A minibinder against a DUF6036 domain-containing protein from Myxococcota

The surface covered by the binder was a stretch of strands and loops on a DUF6036 domain-containing protein from Myxococcota. It offered exposed hydrophobic side chains and backbone groups free to form hydrogen bonds, with charged residues alongside.

Target sequence: MTLLEQLAGIVRTLDAAGIEYGLVGGLAVAVWGAPRATQDIDLLVRPEAVDPIMAAVEPLGFRFRALPMTFRDGMQLQRVSKLDDGTLLTLDLLLVNENLESVWASRKPLEVSELDGASVWVISREALIQMKAAAGRPQDALDIQNLEEQDR

Starting binder, 90 residues: VKYSIEKVRRLLERFSERISEKYLKALLRFLEGDPDEEELKKYLSPYFTEENWKKLIEAARKVKEYIKKYGEIDEELLALLASFIFVPPR

Predicted structure:
């Protein structure tokens, strides 16, 4: 099963359960038309949605729950993984905090042609650039450049 | 359900371009039952709270003892190992 097929299953499940999310990270860069190799699915979520999300995706095979993580900057992450065809696929739930409220508010539905036009909630291009600028990694600088070029 | 060491090794090796070679080697030592606690500390403790770091090290010691005894990983230990696949926040 491809990464995009995994995303479609997760999105369909969350939509059916009425659970809000926002696609972020490398897969969001790809959805905005700057495709690159990525191995993770990263979702921005409300903190109270974490337990409901983990329960909702468990039937899809996401049952390897990592330790909850709190970074020194206060960001919280809950990772849950799936073992699929010799691949460990990670779903990272990044918890909305005060610093991420504007990023959360930027979410919009985009139709993804690779998913037969299914809609995926994704943070805005501008918000994605802001998150990448804050991270400061070399790949983040490339992602920012590509996202700005696509905006033209 | 049990997972072969070779299957887990292949999973960890997918991160070779996203983390340092030293850290990848430290993760692969889980599969040999001899986790490199000092390299894990060097890599993880700058990013995580002291409480999270202490939980991660305790978990590494459990993985070490289990692999030494059984030579394989169950689902609980695979989930715990996934906590050590650190990718900086996006």
């Amino acid at each position: 099963m491809t990464l995009l097929e995994q995303l479609a299953g997760i999105v369909r499940t969350l939509d059916a359960a009425g659970i809000e999310y926002g696609l972020v990270g490398g897969l969001a860069v790809a959805v905005w038309g700057a495709p690159r190799a990525t191995q993770d699915i990263d979702l921005l979520v409300r903190p109270e949605a974490v337990d409901p999300i983990m329960a909702a995706v468990e039937p899809l095979g996401f049952r390897f729950r990592a330790l909850p993580m709190t970074f020194r900057d206060g960001m919280q992450l809950q990772r849950v993984s799936k073992l699929d065809d010799g691949t460990l696929l990670t779903l990272d739930l990044l918890l909305v905090n005060e610093n991420l409220e504007s990023v959360w508010a930027s979410r919009k539905p985009l139709e993804v042609s690779e998913l037969d036009g299914a809609s995926v909630w994704v943070i805005s291009r501008e918000a994605l650039i802001q998150m990448k600028a804050a991270a400061g990694r070399p790949q983040d600088a490339l992602d920012i450049q590509n996202l700005e070029e696509q905006d033209r | 359900v049990k997972y072969s060491i070779e299957k887990v090794r292949r999973l960890l090796e997918r991160f070779s371009e996203r983390i340092s070679e030293k850290y990848l080697k430290a993760l692969l030592r889980f599969l040999e039952g001899d986790p490199d606690e000092e390299e894990l500390k060097k890599y993880l403790s700058p990013y995580f709270t002291e409480e999270n770091w202490k939980k991660l090290i305790e978990a590494a010691r459990k993985v070490k003892e289990y692999i030494k005894k059984y030579g394989e990983i169950d689902e609980e230990l695979l989930a715990l190992l996934a906590s050590f696949i650190f990718v900086p926040p996006r």

At the start, the binder's fifth helix lay against target F64 and L67, a binder loop ran along target T70 to R72, and the first helix covered target L83, T87 and L88. All structures and effects described here are predictions from models, and none has been checked by experiment. Each round made one substitution in the incumbent, the best design up to that point.

The first round tested S83->R in the fifth helix, where the serine rested against target L67 and hydrogen-bonded to its backbone. The substitution was predicted to be severely damaging. No reliable bound arrangement emerged, so the arginine's contacts are unknown. A long, charged side chain probably could not fit where a small hydroxyl had met the target's main chain.

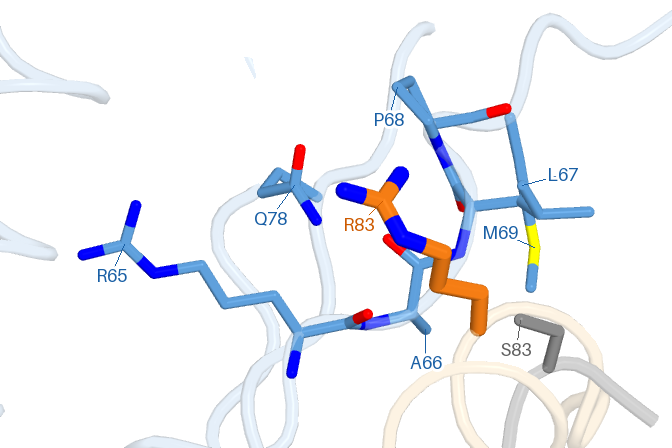
S83->R, overlaid on the earlier pose near target A66, L67, P68 and M69, with the old side chain gray, the new one orange and target residues blue. Dashes in these pictures mark polar contacts in a single prediction; the text goes by what most predictions agree on, which may be fewer bonds.

Round two made V87->K in the binder's C-terminal loop, where valine only grazed target D40 and R79. Predicted binding was improved, and the variant became the incumbent. The lysine formed a salt bridge with target D40, while binder R14 lost its hydrogen bond to target T87. A flexible, positive side chain plausibly made better use of the nearby carboxylate than valine could.

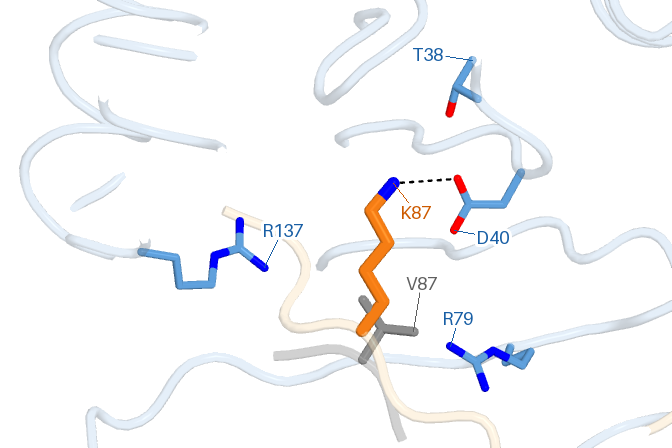
V87->K beside target T38, D40, R79 and R137.

In round three, S83->L replaced the serine that hydrogen-bonded to the backbone of target L67. The calculation strongly disfavored it and could not place the binder with any certainty. Since both a charged and a hydrophobic replacement fared badly, the likely requirement here is small size, the hydroxyl's hydrogen bond, or both.

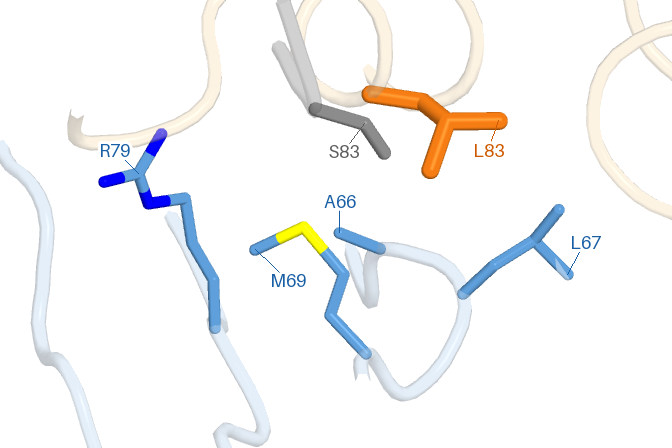
S83->L with target A66, L67, M69 and R79.

Round four introduced A79->I in the fifth helix, at an alanine lying against target F64. Predicted binding was much weaker. Isoleucine still touched that ring, but binder E75 lost contact with it, binder L11 left target T87, and binder F48 lost its backbone hydrogen bond to target R72. Binder R90 also came near the like-charged target R137. The branched side chain may have acted as a wedge, disturbing distant contacts.

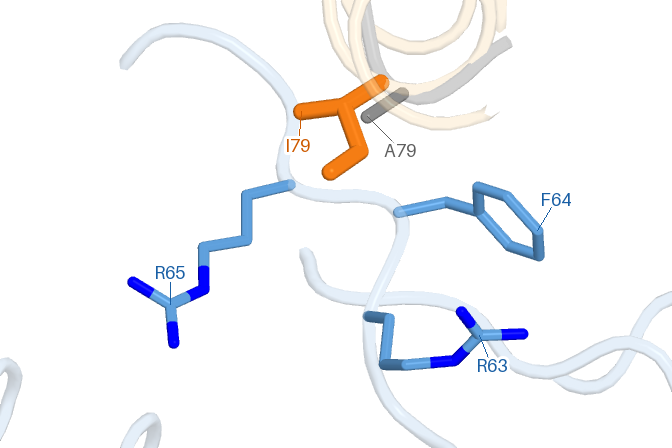
A79->I near target R63, F64 and R65, with the earlier binder overlaid on the new pose.

Round five tried P89->Y near the binder's C terminus, where proline had leaned on target F71. This was predicted to be advantageous and was carried forward alongside K87. The tyrosine had no persistent contact with the target, although in the first helix binder R14 settled against target T87 and binder F15 against target T90. The local contacts do not explain the gain; removing proline's backbone constraint may have let the binder seat differently.

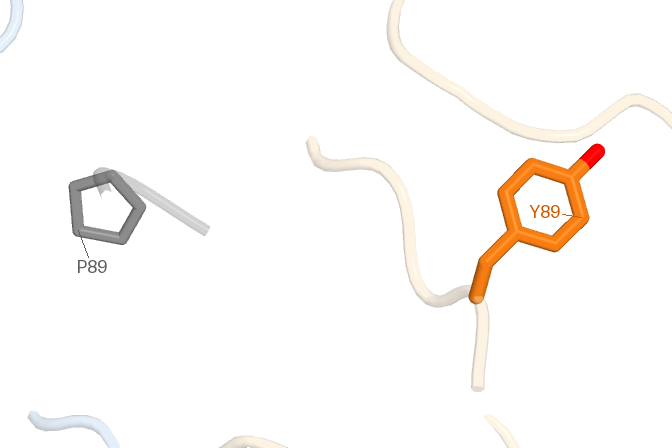
P89->Y, with the earlier binder overlaid on the new pose and no target residue close enough to draw.

Round six applied A79->I to the new incumbent, in which the alanine touched target F64 and R65. Predicted binding was reduced. Isoleucine retained only the F64 contact. Binder Y3 lost target L83, and binder L11 and R14 came away from target T87, while binder R14 reached target Q39 and binder E75 reached target L83. A penalty in both backgrounds suggests that this position has little room to spare.

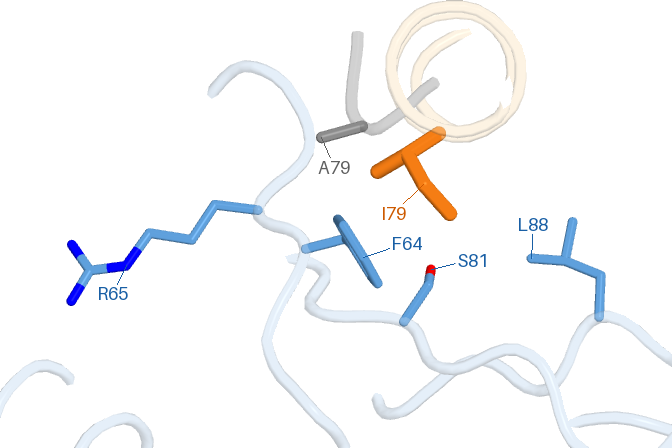
A79->I among target F64, R65, S81 and L88.

In round seven, S45->P altered a third-helix residue that made a backbone hydrogen bond with target R72. The modelled interface deteriorated. Proline had no lasting target contact, and although binder P46 picked up a backbone hydrogen bond to target R72, binder F48 lost its contact with target M69 and the first helix shed some packing. The rigid ring may have changed the path of the chain into the following loop.

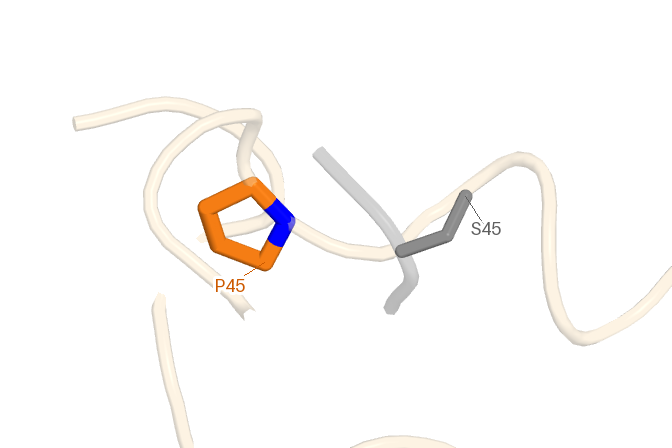
S45->P, shown with the earlier binder superimposed on the new pose and no target residue within drawing range.

Round eight made F48->N in that loop. The phenylalanine lay against target M69 and F71 and made a backbone hydrogen bond with target R72. Predicted binding was weaker. Asparagine kept the F71 contact and the hydrogen bond but no longer reached M69, and binder S45 lost its own bond to target R72. New hydrogen bonds from binder T49 and K55 to the target backbone did not compensate. A small amide is probably a poor cover for a patch of methionine and phenylalanine.

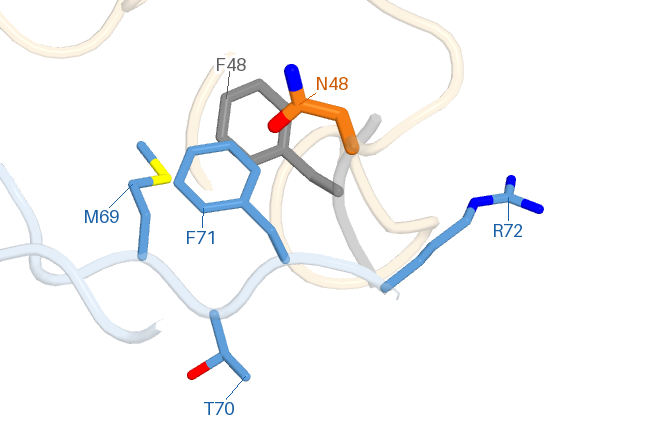
F48->N against target M69, T70, F71 and R72.

Round nine tested S45->N, again at the serine with a backbone hydrogen bond to target R72. It was predicted to be highly damaging. Asparagine made no consistent target contact, and binder T49 gave up its main-chain pairing with target T70, shifting toward target F71 and R72. Both replacements thus lost the bond at position 45, suggesting that serine supports a local geometry that aligns the loop with the target.

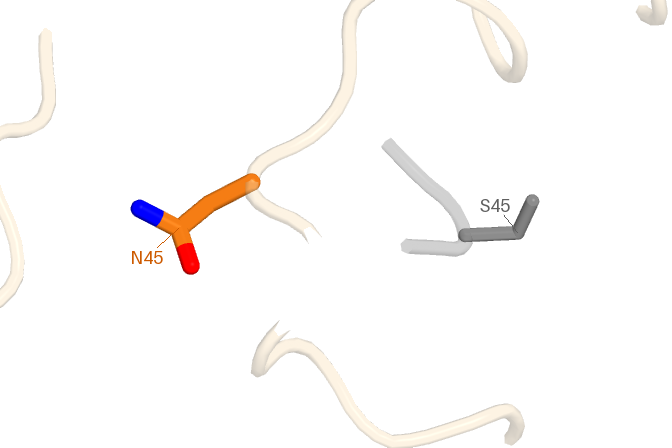
S45->N, with the earlier binder placed on the new pose and no target residue near enough to show.

Round ten introduced R18->Y at a loop arginine that formed salt bridges with target D40 and D92 but also sat near the positive target R79. Predicted binding was essentially unchanged, and the incumbent stayed. Tyrosine hydrogen-bonded to target T38 instead, and minor contacts came and went elsewhere. The salt bridges may have been worth little, being partly offset by the nearby repulsion.

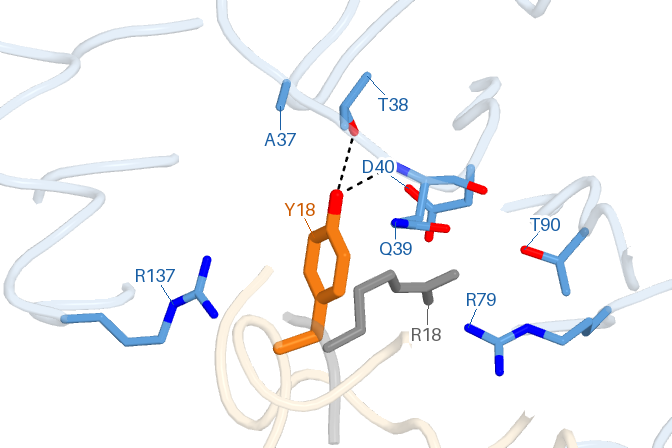
R18->Y near target T38, Q39, D40 and R79.

In round eleven, L78->E replaced a fifth-helix leucine that nestled against target F64. Predicted binding was sharply reduced, and no dependable model of the complex was obtained. The probable cause was the loss of hydrophobic packing, together with the cost of removing water from a carboxylate in nonpolar surroundings.

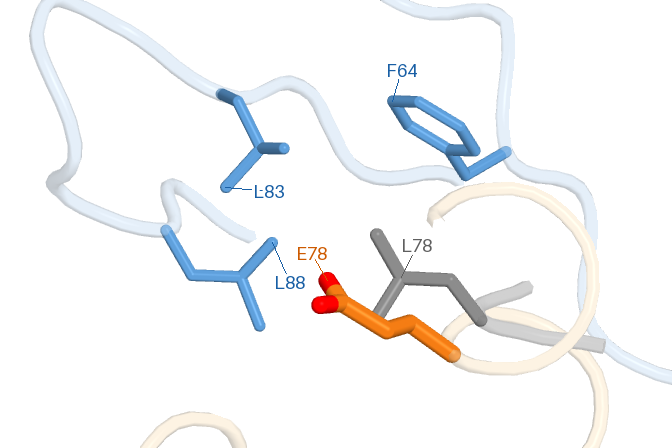
L78->E with target F64, L83 and L88.

Round twelve made A79->G, removing the methyl group that touched target F64 and R65. The modelled interface improved, and this design became the incumbent. Glycine only brushed target F64, R65 and A66, and binder F15 lost its contact with target T90. No new contact accounts for the gain. Taken with the isoleucine results, however, it suggests that less bulk lets the helix sit more comfortably, even though glycine usually costs some helical stability.

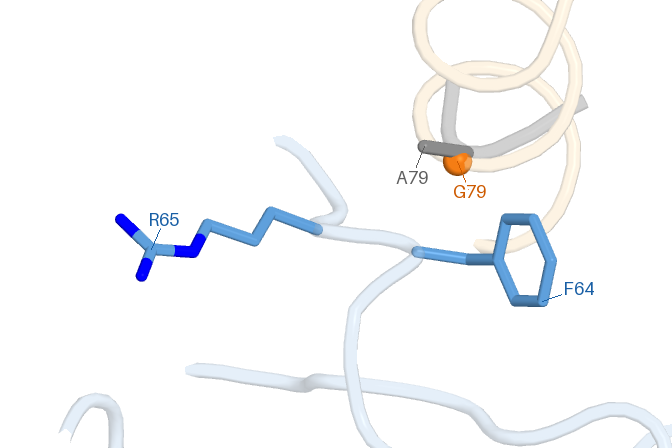
A79->G next to target F64 and R65.

Round thirteen tried N52->H in the fourth helix. The asparagine hydrogen-bonded to the backbone of target P68 and T70 and lay against target M69 and T70. The change was disfavored by the calculation. Histidine preserved the P68 bond and the M69 contact but lost T70, and binder R14 lost a hydrogen bond to the backbone of target G86. An amide can donate and accept hydrogen bonds at a spacing that the ring apparently could not reproduce.

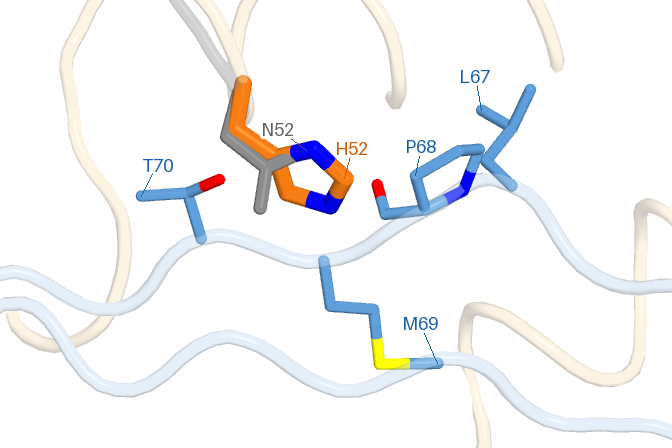
N52->H alongside target L67, P68, M69 and T70.

Round fourteen changed the binder's terminal residue with R90->F, where arginine had only glancing contact with target R137. This was predicted to be tolerated, with no clear gain, and was not kept. Phenylalanine lodged among target V24, G25, D42, L94 and M131, and the salt bridge from binder K87 to target D40, absent in the incumbent, reappeared. The contacts leave the neutral result unexplained, though pinning a mobile chain end may cost as much as it returns.

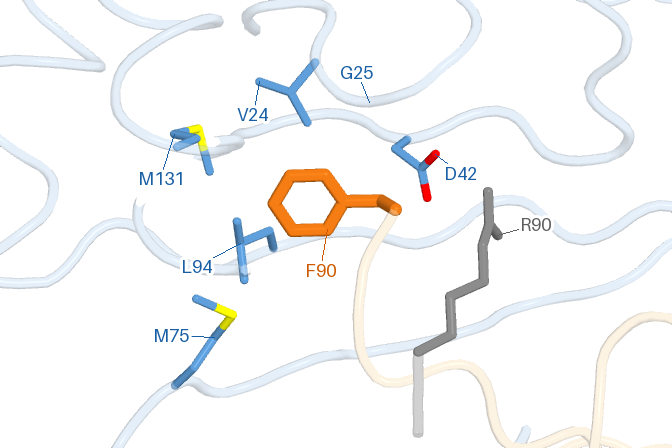
R90->F among target V24, G25, D42, L94 and M131, with the earlier binder overlaid on the new pose.

Round fifteen made R18->V, at an arginine that by now rested against target Q39. Predicted binding was about the same, so the incumbent remained. Valine scarcely reached Q39, and binder K87 again paired with target D40. With tyrosine and valine both tolerated, position 18 appeared to contribute little.

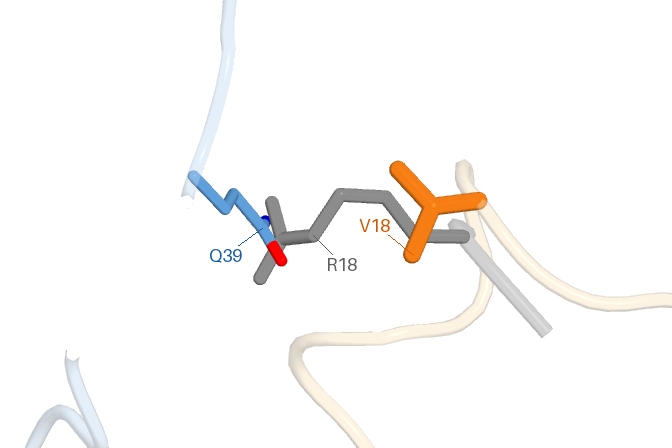
R18->V beside target Q39.

The best design overall was that of round twelve, V87->K + P89->Y + A79->G. Its predicted binding was much stronger than that of the starting binder, and its interface was modelled with confidence.

Final binder: VKYSIEKVRRLLERFSERISEKYLKALLRFLEGDPDEEELKKYLSPYFTEENWKKLIEAARKVKEYIKKYGEIDEELLGLLASFIFKPYR

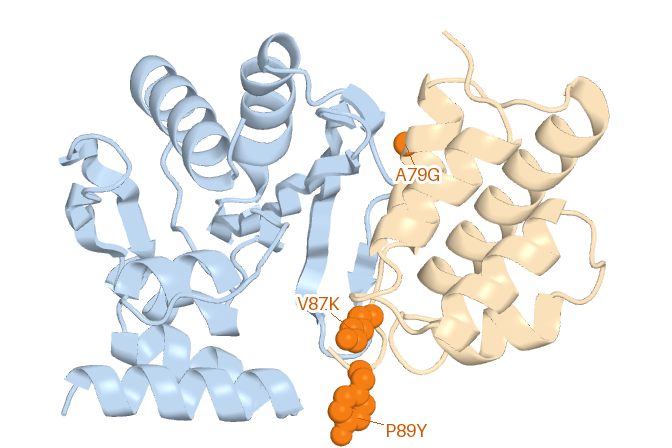
The whole final complex, with the target pale blue, the binder pale orange and the side chains that differ from the start as orange spheres.

The predictions favor a binder that follows the target's F64 to R72 segment closely, covering its hydrophobic side chains and pairing with its backbone. They favor hydrophobic residues at binder L78, against target F64, and at binder F48, over target M69 and F71. Compact polar residues suit the other anchors: binder S83 at target L67, binder N52 at target P68 and T70, and binder S45 at target R72. Binder position 79 did best as glycine. Lysine at 87 and tyrosine at 89 were also favored, although the lysine's salt bridge was intermittent and the tyrosine's benefit seemed indirect. Binder positions 18 and 90 accepted the changes tried without benefit. The calculations argue against bulk at binder positions 79 and 83, against charged or polar replacements at 78 and 48, and against changes at 45 and 52 that disturb hydrogen bonding to the target.